Designing a minibinder for an ANTAR domain-containing protein

The target, an ANTAR domain-containing protein from Mycobacteriaceae: MGALKNCSADRDETIAISPNEIANDKAVDAAIADFTRHRSQIEQAKGVLMAVYGISAEHAFDIMVWRSQETNTKLRKLVGQIIEDFTSQLNIPAGVRARADHLLLTAHERVSS

The starting design, a 77-residue minibinder: MSARDLVQILEQVSDRRLAVLRDDKRAQGRKSGTDKYLANEQIDVLEAAAEMVKGAGPELLRRVERLIQRFEDYLAQ

Computed backbone of the complex, before any changes:
Amino acid sequence: MGALKNCSADRDETIAISPNEIANDKAVDAAIADFTRHRSQIEQAKGVLMAVYGISAEHAFDIMVWRSQETNTKLRKLVGQIIEDFTSQLNIPAGVRARADHLLLTAHERVSS
Amino acid sequence: MSARDLVQILEQVSDRRLAVLRDDKRAQGRKSGTDKYLANEQIDVLEAAAEMVKGAGPELLRRVERLIQRFEDYLAQ
């Protein structure tokens, strides 16, 4: 009595993945990738402002919201422009860069146990 | 795309976005301003969707409202 259970007719009534289901899955994936990218850009812009102005992460975020509202510019667009401008057009004096180099190269010495 | 398909997409997107926000809160020990902003942005999307599906029946509307409540709960804790 080793016969396999044969329910293929009932299981064959299961609808294969439709083109609509594939399109919906791709839409979900795209929406999540966009969400993740937008969140990452906000955090990158925060980090830039924190380093340049010596302010907290929450203060940096509040400044970006303020500029977004004051200029009627979507935050998504503004944070991308901030990253571009600060990384390509902000010329850091050599003395500041040397201090930044030292801080970076010795950071492991300040990591607690 | 049907109202039912839209709600199904919104449920899947909302579940994954909320998971990201909860993971970040757990890693940081609190909700960041970035994550609060993103949660509110999703609520705005869901409120617009609720208006769009209102005429399609109470089941679909209730599902969208349940998603809104999940993000409001996240913001409140």

The site lies on the target's helices and combines nonpolar residues (V28, A31, I32, F35, I42, F61, L75) with polar and charged ones (N24, D25, H38, R39, E43, K46, E58). The binder's first helix runs along the target from N24 to R39, while its second helix covers the stretch from F35 to K46 and reaches F61 and L75.

All structures and effects on binding described here come from computer prediction, and none was measured in a laboratory. Each variant is built on, and compared with, the best design so far, called the working design.

1. What does L38F do in the binder's second helix? Prediction: it is beneficial and enters the working design. Leucine packs against target F35 and R39, and phenylalanine extends that packing to H38 and I42. Binder Y37 also gains a hydrogen bond to target H38, although binder L21 and T34 lose some packing. The larger ring probably fills this patch more completely.

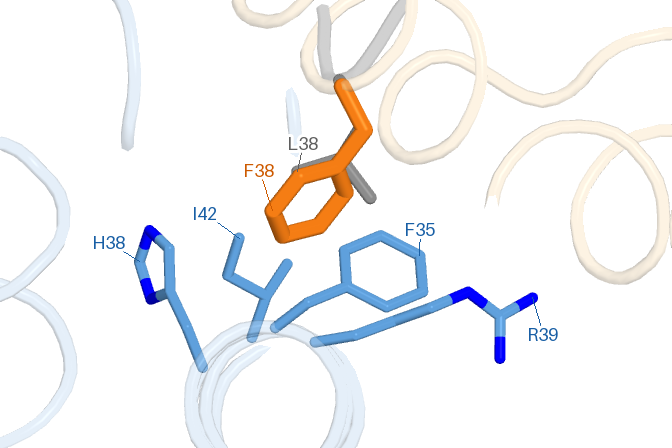
L38F beside target F35, H38, R39 and I42, with the old binder laid onto the new pose, the old side chain gray, the new one orange and target residues blue. These views use one predicted model apiece and draw its polar contacts as dashes; the text follows the consensus of the predictions, so the two can differ.

2. How does Q8M, in the first helix, fare? Prediction: the replacement is neutral and is not kept. Glutamine only grazes target N24, and methionine makes no lasting contact. A greasier side chain seems to have little to work with at this edge of the interface.

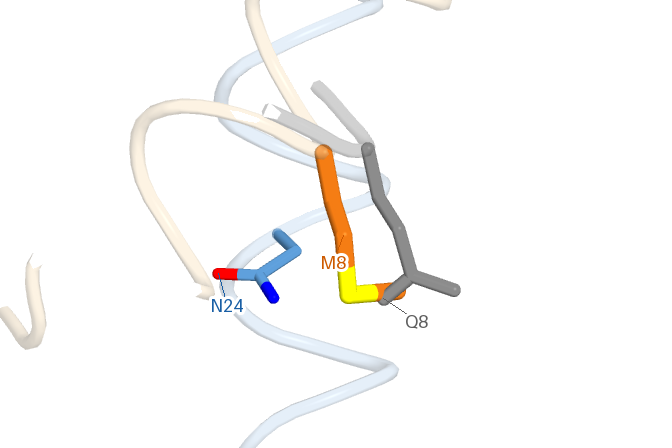
Q8M near target N24.

3. What follows from I9L, one position further along? Prediction: it is strongly deleterious, so isoleucine stays. Binder I9 rests on target N24 and V28, whereas with leucine the binder cannot be placed with confidence. The two residues are isomers that branch at different carbons, which suggests that shape matters here beyond simple hydrophobicity.

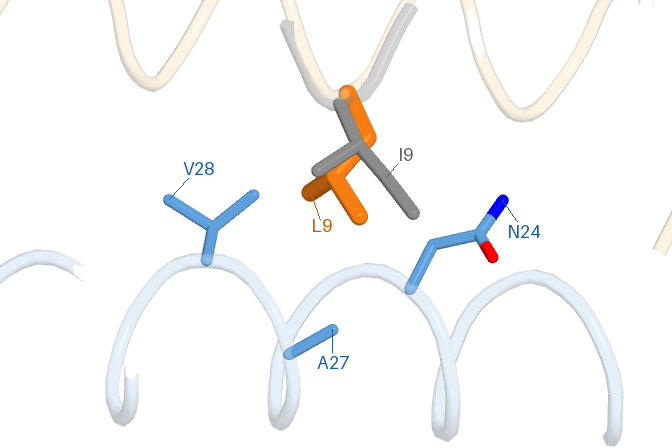
I9L near target N24, A27 and V28, with the variant laid onto the earlier design's pose.

4. What is the effect of R17F in the first helix? Prediction: the variant scores below the working design and is dropped. Arginine packs on target F35 and hydrogen bonds to the backbone of A31. Phenylalanine gives up that bond and packs on target I32 and F35. Elsewhere, binder T34 reaches target F61 and binder R16 loses its salt bridge to target D29. The broad, rigid ring may fit poorly between the helices.

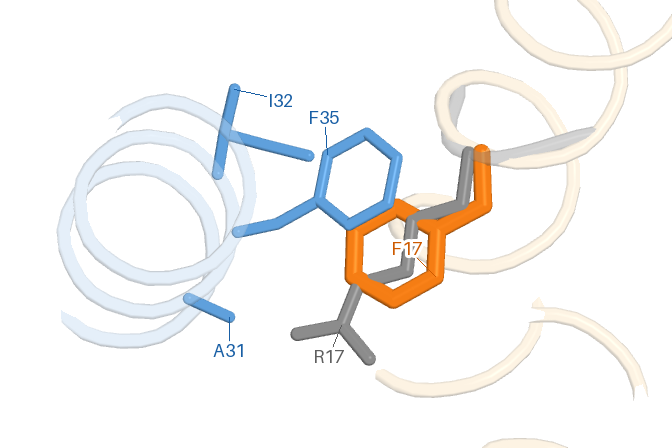
R17F with target A31, I32 and F35.

5. How does R17H/D24M compare? Prediction: it scores far below the working design and is discarded. No reliable binding arrangement emerges. Histidine replaces the arginine lying against target A31 and F35, and methionine cannot make the salt bridge from binder D24 to target R39. Either change, or both, could be responsible.

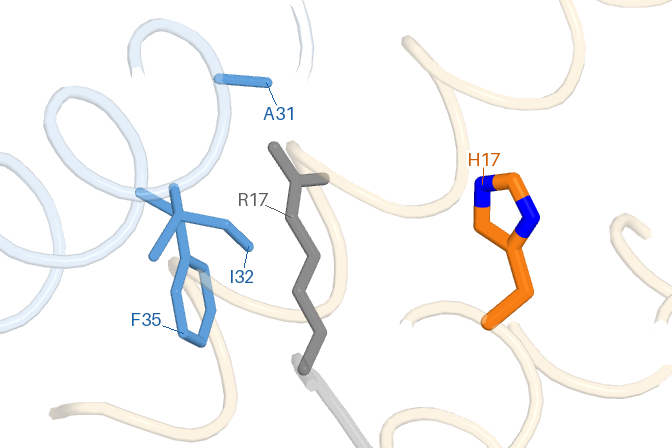
R17H near target A31, I32 and F35, with the variant laid onto the earlier design's pose.

6. What happens with G33K/T34H, early in the second helix? Prediction: the pair is strongly deleterious and is not adopted. In the working design, the backbone of G33 hydrogen bonds to target E58, while T34 packs on target I42 and hydrogen bonds to E43 and K46. The variant's placement is uncertain. Larger side chains may crowd this close approach, though their separate effects are unknown.

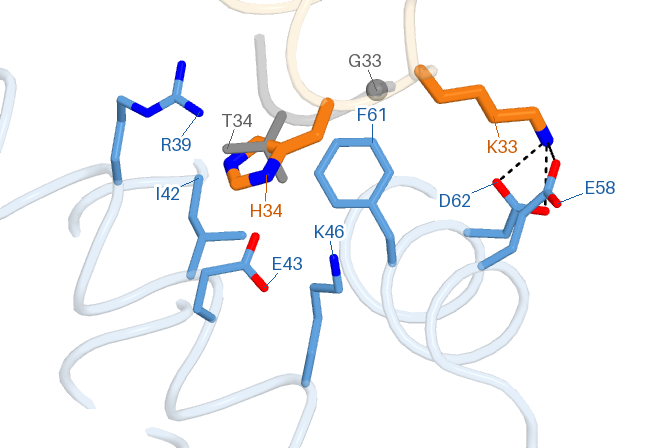
T34H and G33K among target residues including I42, E43, K46, E58 and F61.

7. What does A56E do in the second helix? Prediction: it is beneficial, and the working design now carries it. Neither alanine nor glutamate holds a steady contact with the target. The binder shifts its position, but the contacts do not explain the gain.

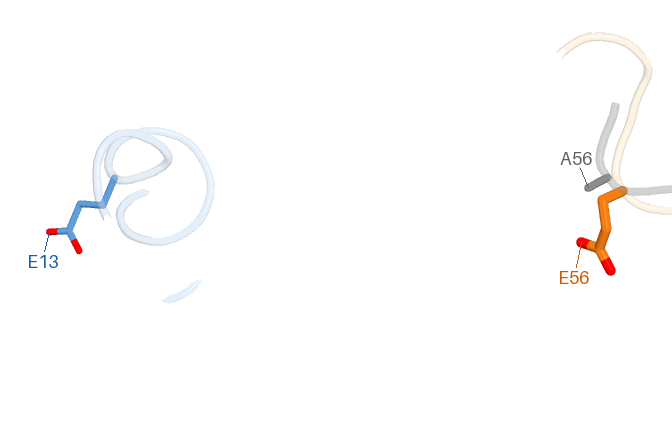
A56E with target E13.

8. Where does I9Q/T34V stand? Prediction: it falls far below the working design and is set aside. Glutamine still packs on target V28 but loses N24. Valine, close to threonine in shape but lacking its hydroxyl, packs on target I42, K46 and F61 without the hydrogen bonds to E43 and K46. The binder also moves. Losing those bonds is a plausible cost, but it cannot be separated from the change at position 9.

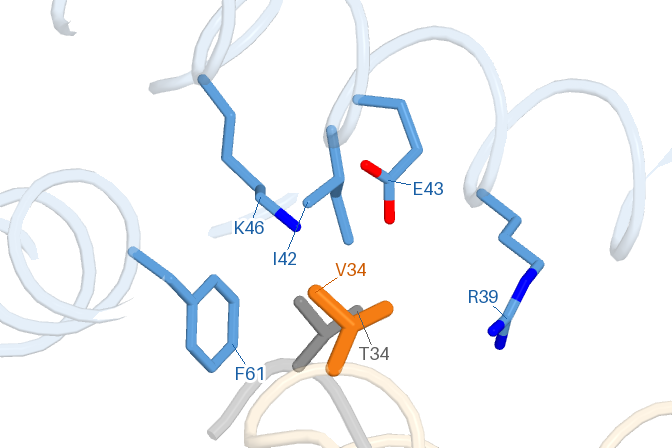
T34V with target R39, I42, E43, K46 and F61.

9. And T34Q on its own? Prediction: it is deleterious, and threonine is retained. Glutamine preserves the hydrogen bonds to target E43 and K46, but trades packing on I42 and E43 for F61. Binder V20 loses target F35 and R39, and binder G33 loses its bond to target E58, although a salt bridge forms between binder E41 and target R76. The position appears to need compactness as well as hydrogen bonding.

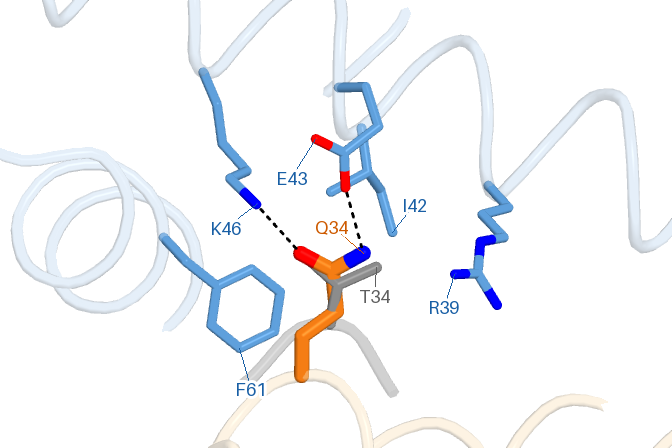
T34Q with target R39, I42, E43, K46 and F61.

10. What comes of Q8N/R17I? Prediction: this variant scores above the working design and takes its place. Asparagine loses glutamine's glancing contact with target N24. By now binder R17 only packs on target F35, without its earlier hydrogen bond, and isoleucine keeps that packing. A compact aliphatic group may suit the target's ring better than a long charged one, but neither replacement is tested alone.

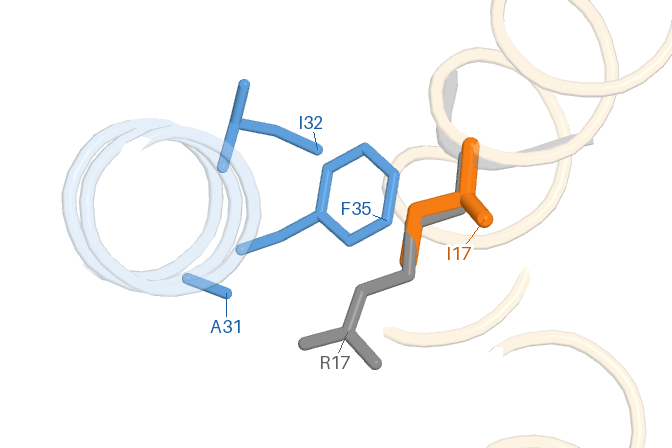
R17I with target A31, I32 and F35.

11. How does I9R/D35S/F38V fare? Prediction: the combination is strongly deleterious and is rejected. Arginine hydrogen bonds to target N24 and still touches A27, but leaves V28. Serine gives up the salt bridge to target R39, and valine no longer reaches target H38 or I42. Binder Q12 and E41 gain hydrogen bonds, while binder D5 and V20 lose contacts. The new polar links apparently cannot offset the combined loss of packing and charge pairing.

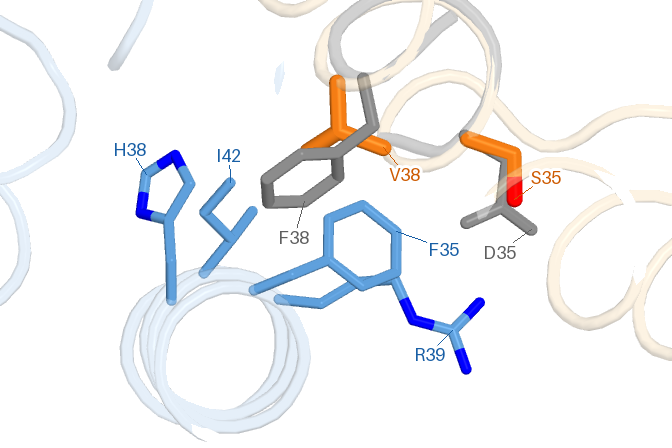
F38V and D35S with target F35, H38, R39 and I42.

12. What is the result of K31P/A48R? Prediction: the pair is neutral, leaving the working design as it was. Binder position 31 lies in a loop and position 48 in the second helix. Neither engages the target steadily before or after, which may be why such different side chains are tolerated.

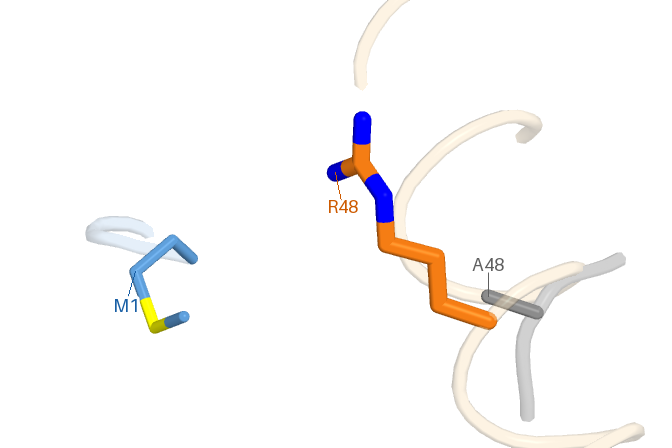
A48R with target M1.

13. What does the charge reversal E72K do? Prediction: it scores level with the working design and is not carried forward. This position is on the binder's third helix, away from the target, so neither charge has a partner across the interface.

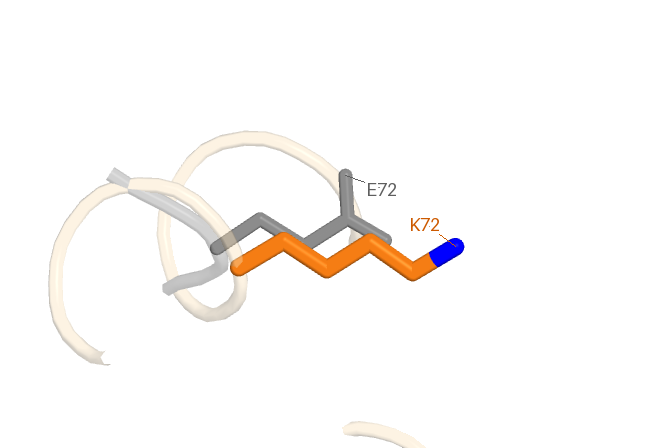
E72K, with no target residue close enough to be drawn.

14. How does V7A/Q12R/Q42A compare? Prediction: the set is beneficial, and all three replacements join the working design. Arginine keeps glutamine's packing on target V28 and adds a salt bridge to D25, as its length and positive charge allow. Binder positions 7 and 42 have no steady target contact in either form. The bridge is a likely contributor, but the binder also shifts and no variant isolates Q12R.

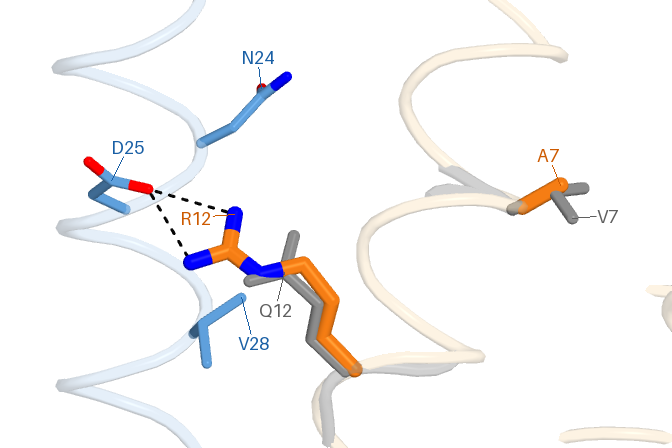
Q12R and V7A with target N24, D25 and V28.

15. What is the effect of I17V? Prediction: it is neutral, and isoleucine remains. Valine is one carbon smaller and still packs on target F35, with a shift in the binder's placement. Either of these branched aliphatic residues seems adequate for that contact.

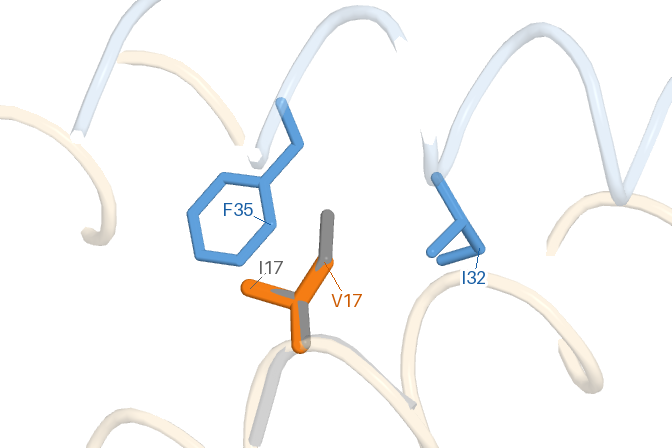
I17V with target I32 and F35.

16. What happens with I9M/R16D/R30Y? Prediction: the variant scores below the working design and is not kept. Methionine holds on to target V28 but loses N24, and aspartate packs on target I32 as arginine does. In the binder's loop, tyrosine turns a salt bridge with target E58 into plain packing. Binder Y37 also loses contact with target H38. The changes at 9 and 30 are plausible causes, though neither is singled out.

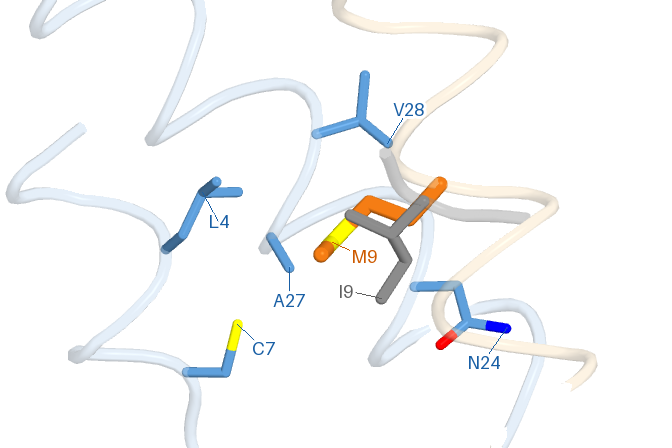
I9M with target residues including N24, A27 and V28.

17. Where does R16N alone stand? Prediction: it is neutral, so the working design keeps arginine. Asparagine maintains the packing on target I32 despite being shorter and uncharged. A positive charge therefore seems dispensable at this position in the present design.

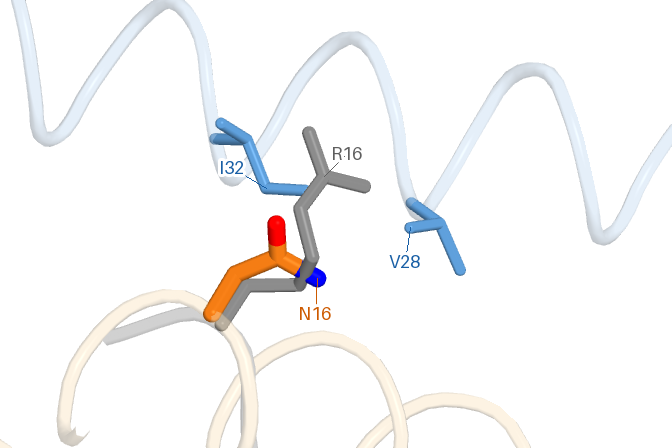
R16N with target V28 and I32.

18. What follows from R12K/G33L/Y37F? Prediction: together they are deleterious, and none is adopted. Lysine keeps the salt bridge to target D25 and the packing on V28, and phenylalanine keeps tyrosine's packing on target H38, I42, F61 and L75. Leucine packs on target E58 and F61, but the backbone hydrogen bond to E58 is lost. Binder T34 loses target F61, while binder R16 pairs with target D29. Position 33 changes its contacts most, making it a suspect rather than a proven cause.

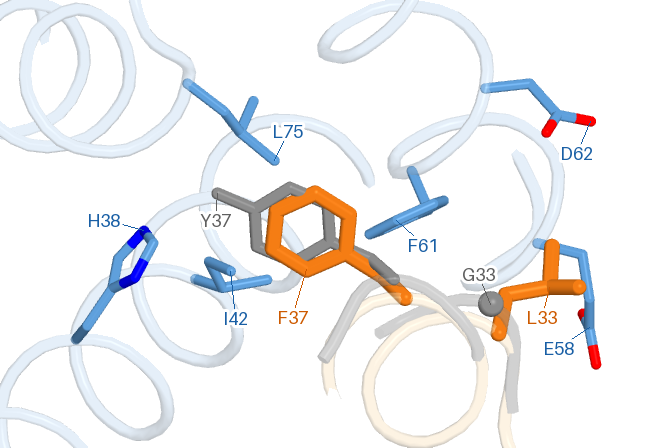
Y37F and G33L with target residues including H38, I42, E58, F61 and L75.

19. How does V13Y/G33W/T34N fare? Prediction: it scores far below the working design and is discarded. The complex can no longer be modelled with confidence. Binder V13 normally nestles against target V28, A31 and I32, and G33 and T34 hydrogen bond to target E58, E43 and K46. Bulky rings at 13 and 33 may obstruct that fit, and asparagine may not reproduce threonine's contacts, but the effects cannot be untangled.

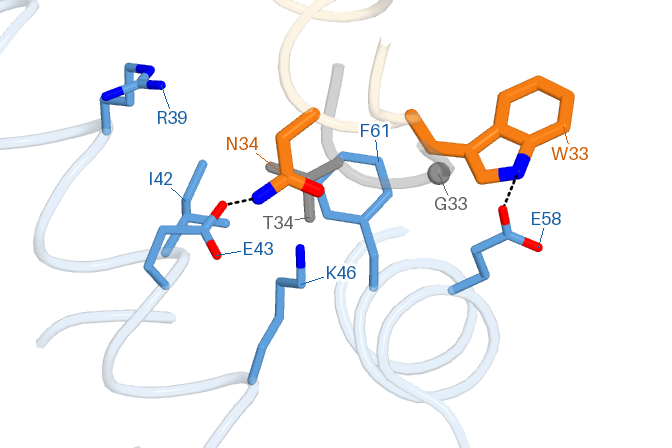
T34N and G33W among target residues including I42, E43, K46, E58 and F61.

The best design overall is variant 14, which carries V7A/Q8N/Q12R/R17I/L38F/Q42A/A56E. It is predicted to score far above the starting design, and its interface is modelled with confidence.

Its sequence: MSARDLANILERVSDRILAVLRDDKRAQGRKSGTDKYFANEAIDVLEAAAEMVKGEGPELLRRVERLIQRFEDYLAQ

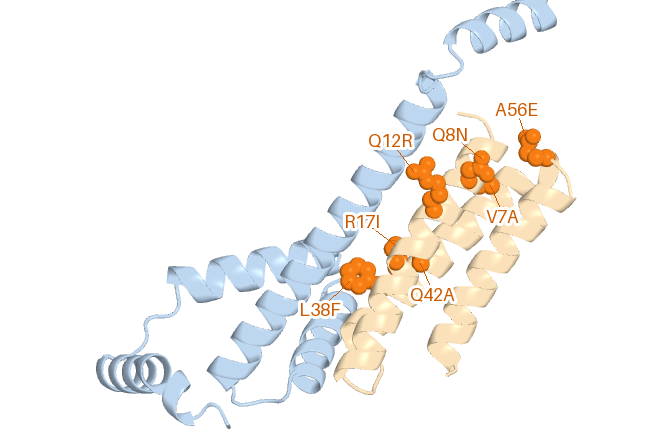
The final complex, with the target pale blue, the binder pale orange and side chains that differ from the start shown as orange spheres.

For this target, the predictions favor compact, branched nonpolar side chains along the binder's first helix: I9 against target N24 and V28, V13 against V28, A31 and I32, and isoleucine or valine at 17 against F35, alongside binder V20. On the second helix they favor aromatic rings, with F38 spanning target F35, H38, R39 and I42, and Y37 reaching target F61 and L75. Next to these, they favor glycine at 33 and threonine at 34, small residues that hydrogen bond to target E58, E43 and K46.

The favored design surrounds this core with complementary charges: binder R12 with target D25, binder R30 with target E58, and binder D24 and D35 with target R39. These residues are changed only in combinations, so the worth of each pair is less certain. Binder positions 8, 16, 31, 48 and 72 appear more forgiving.

The predictions argue against replacing I9 or T34, since every variant that does so scores lower, including I9L and T34Q alone. They also disfavor phenylalanine at 17 and, on the weaker evidence of combined replacements, bulk at 13 or 33 and a small side chain at 38.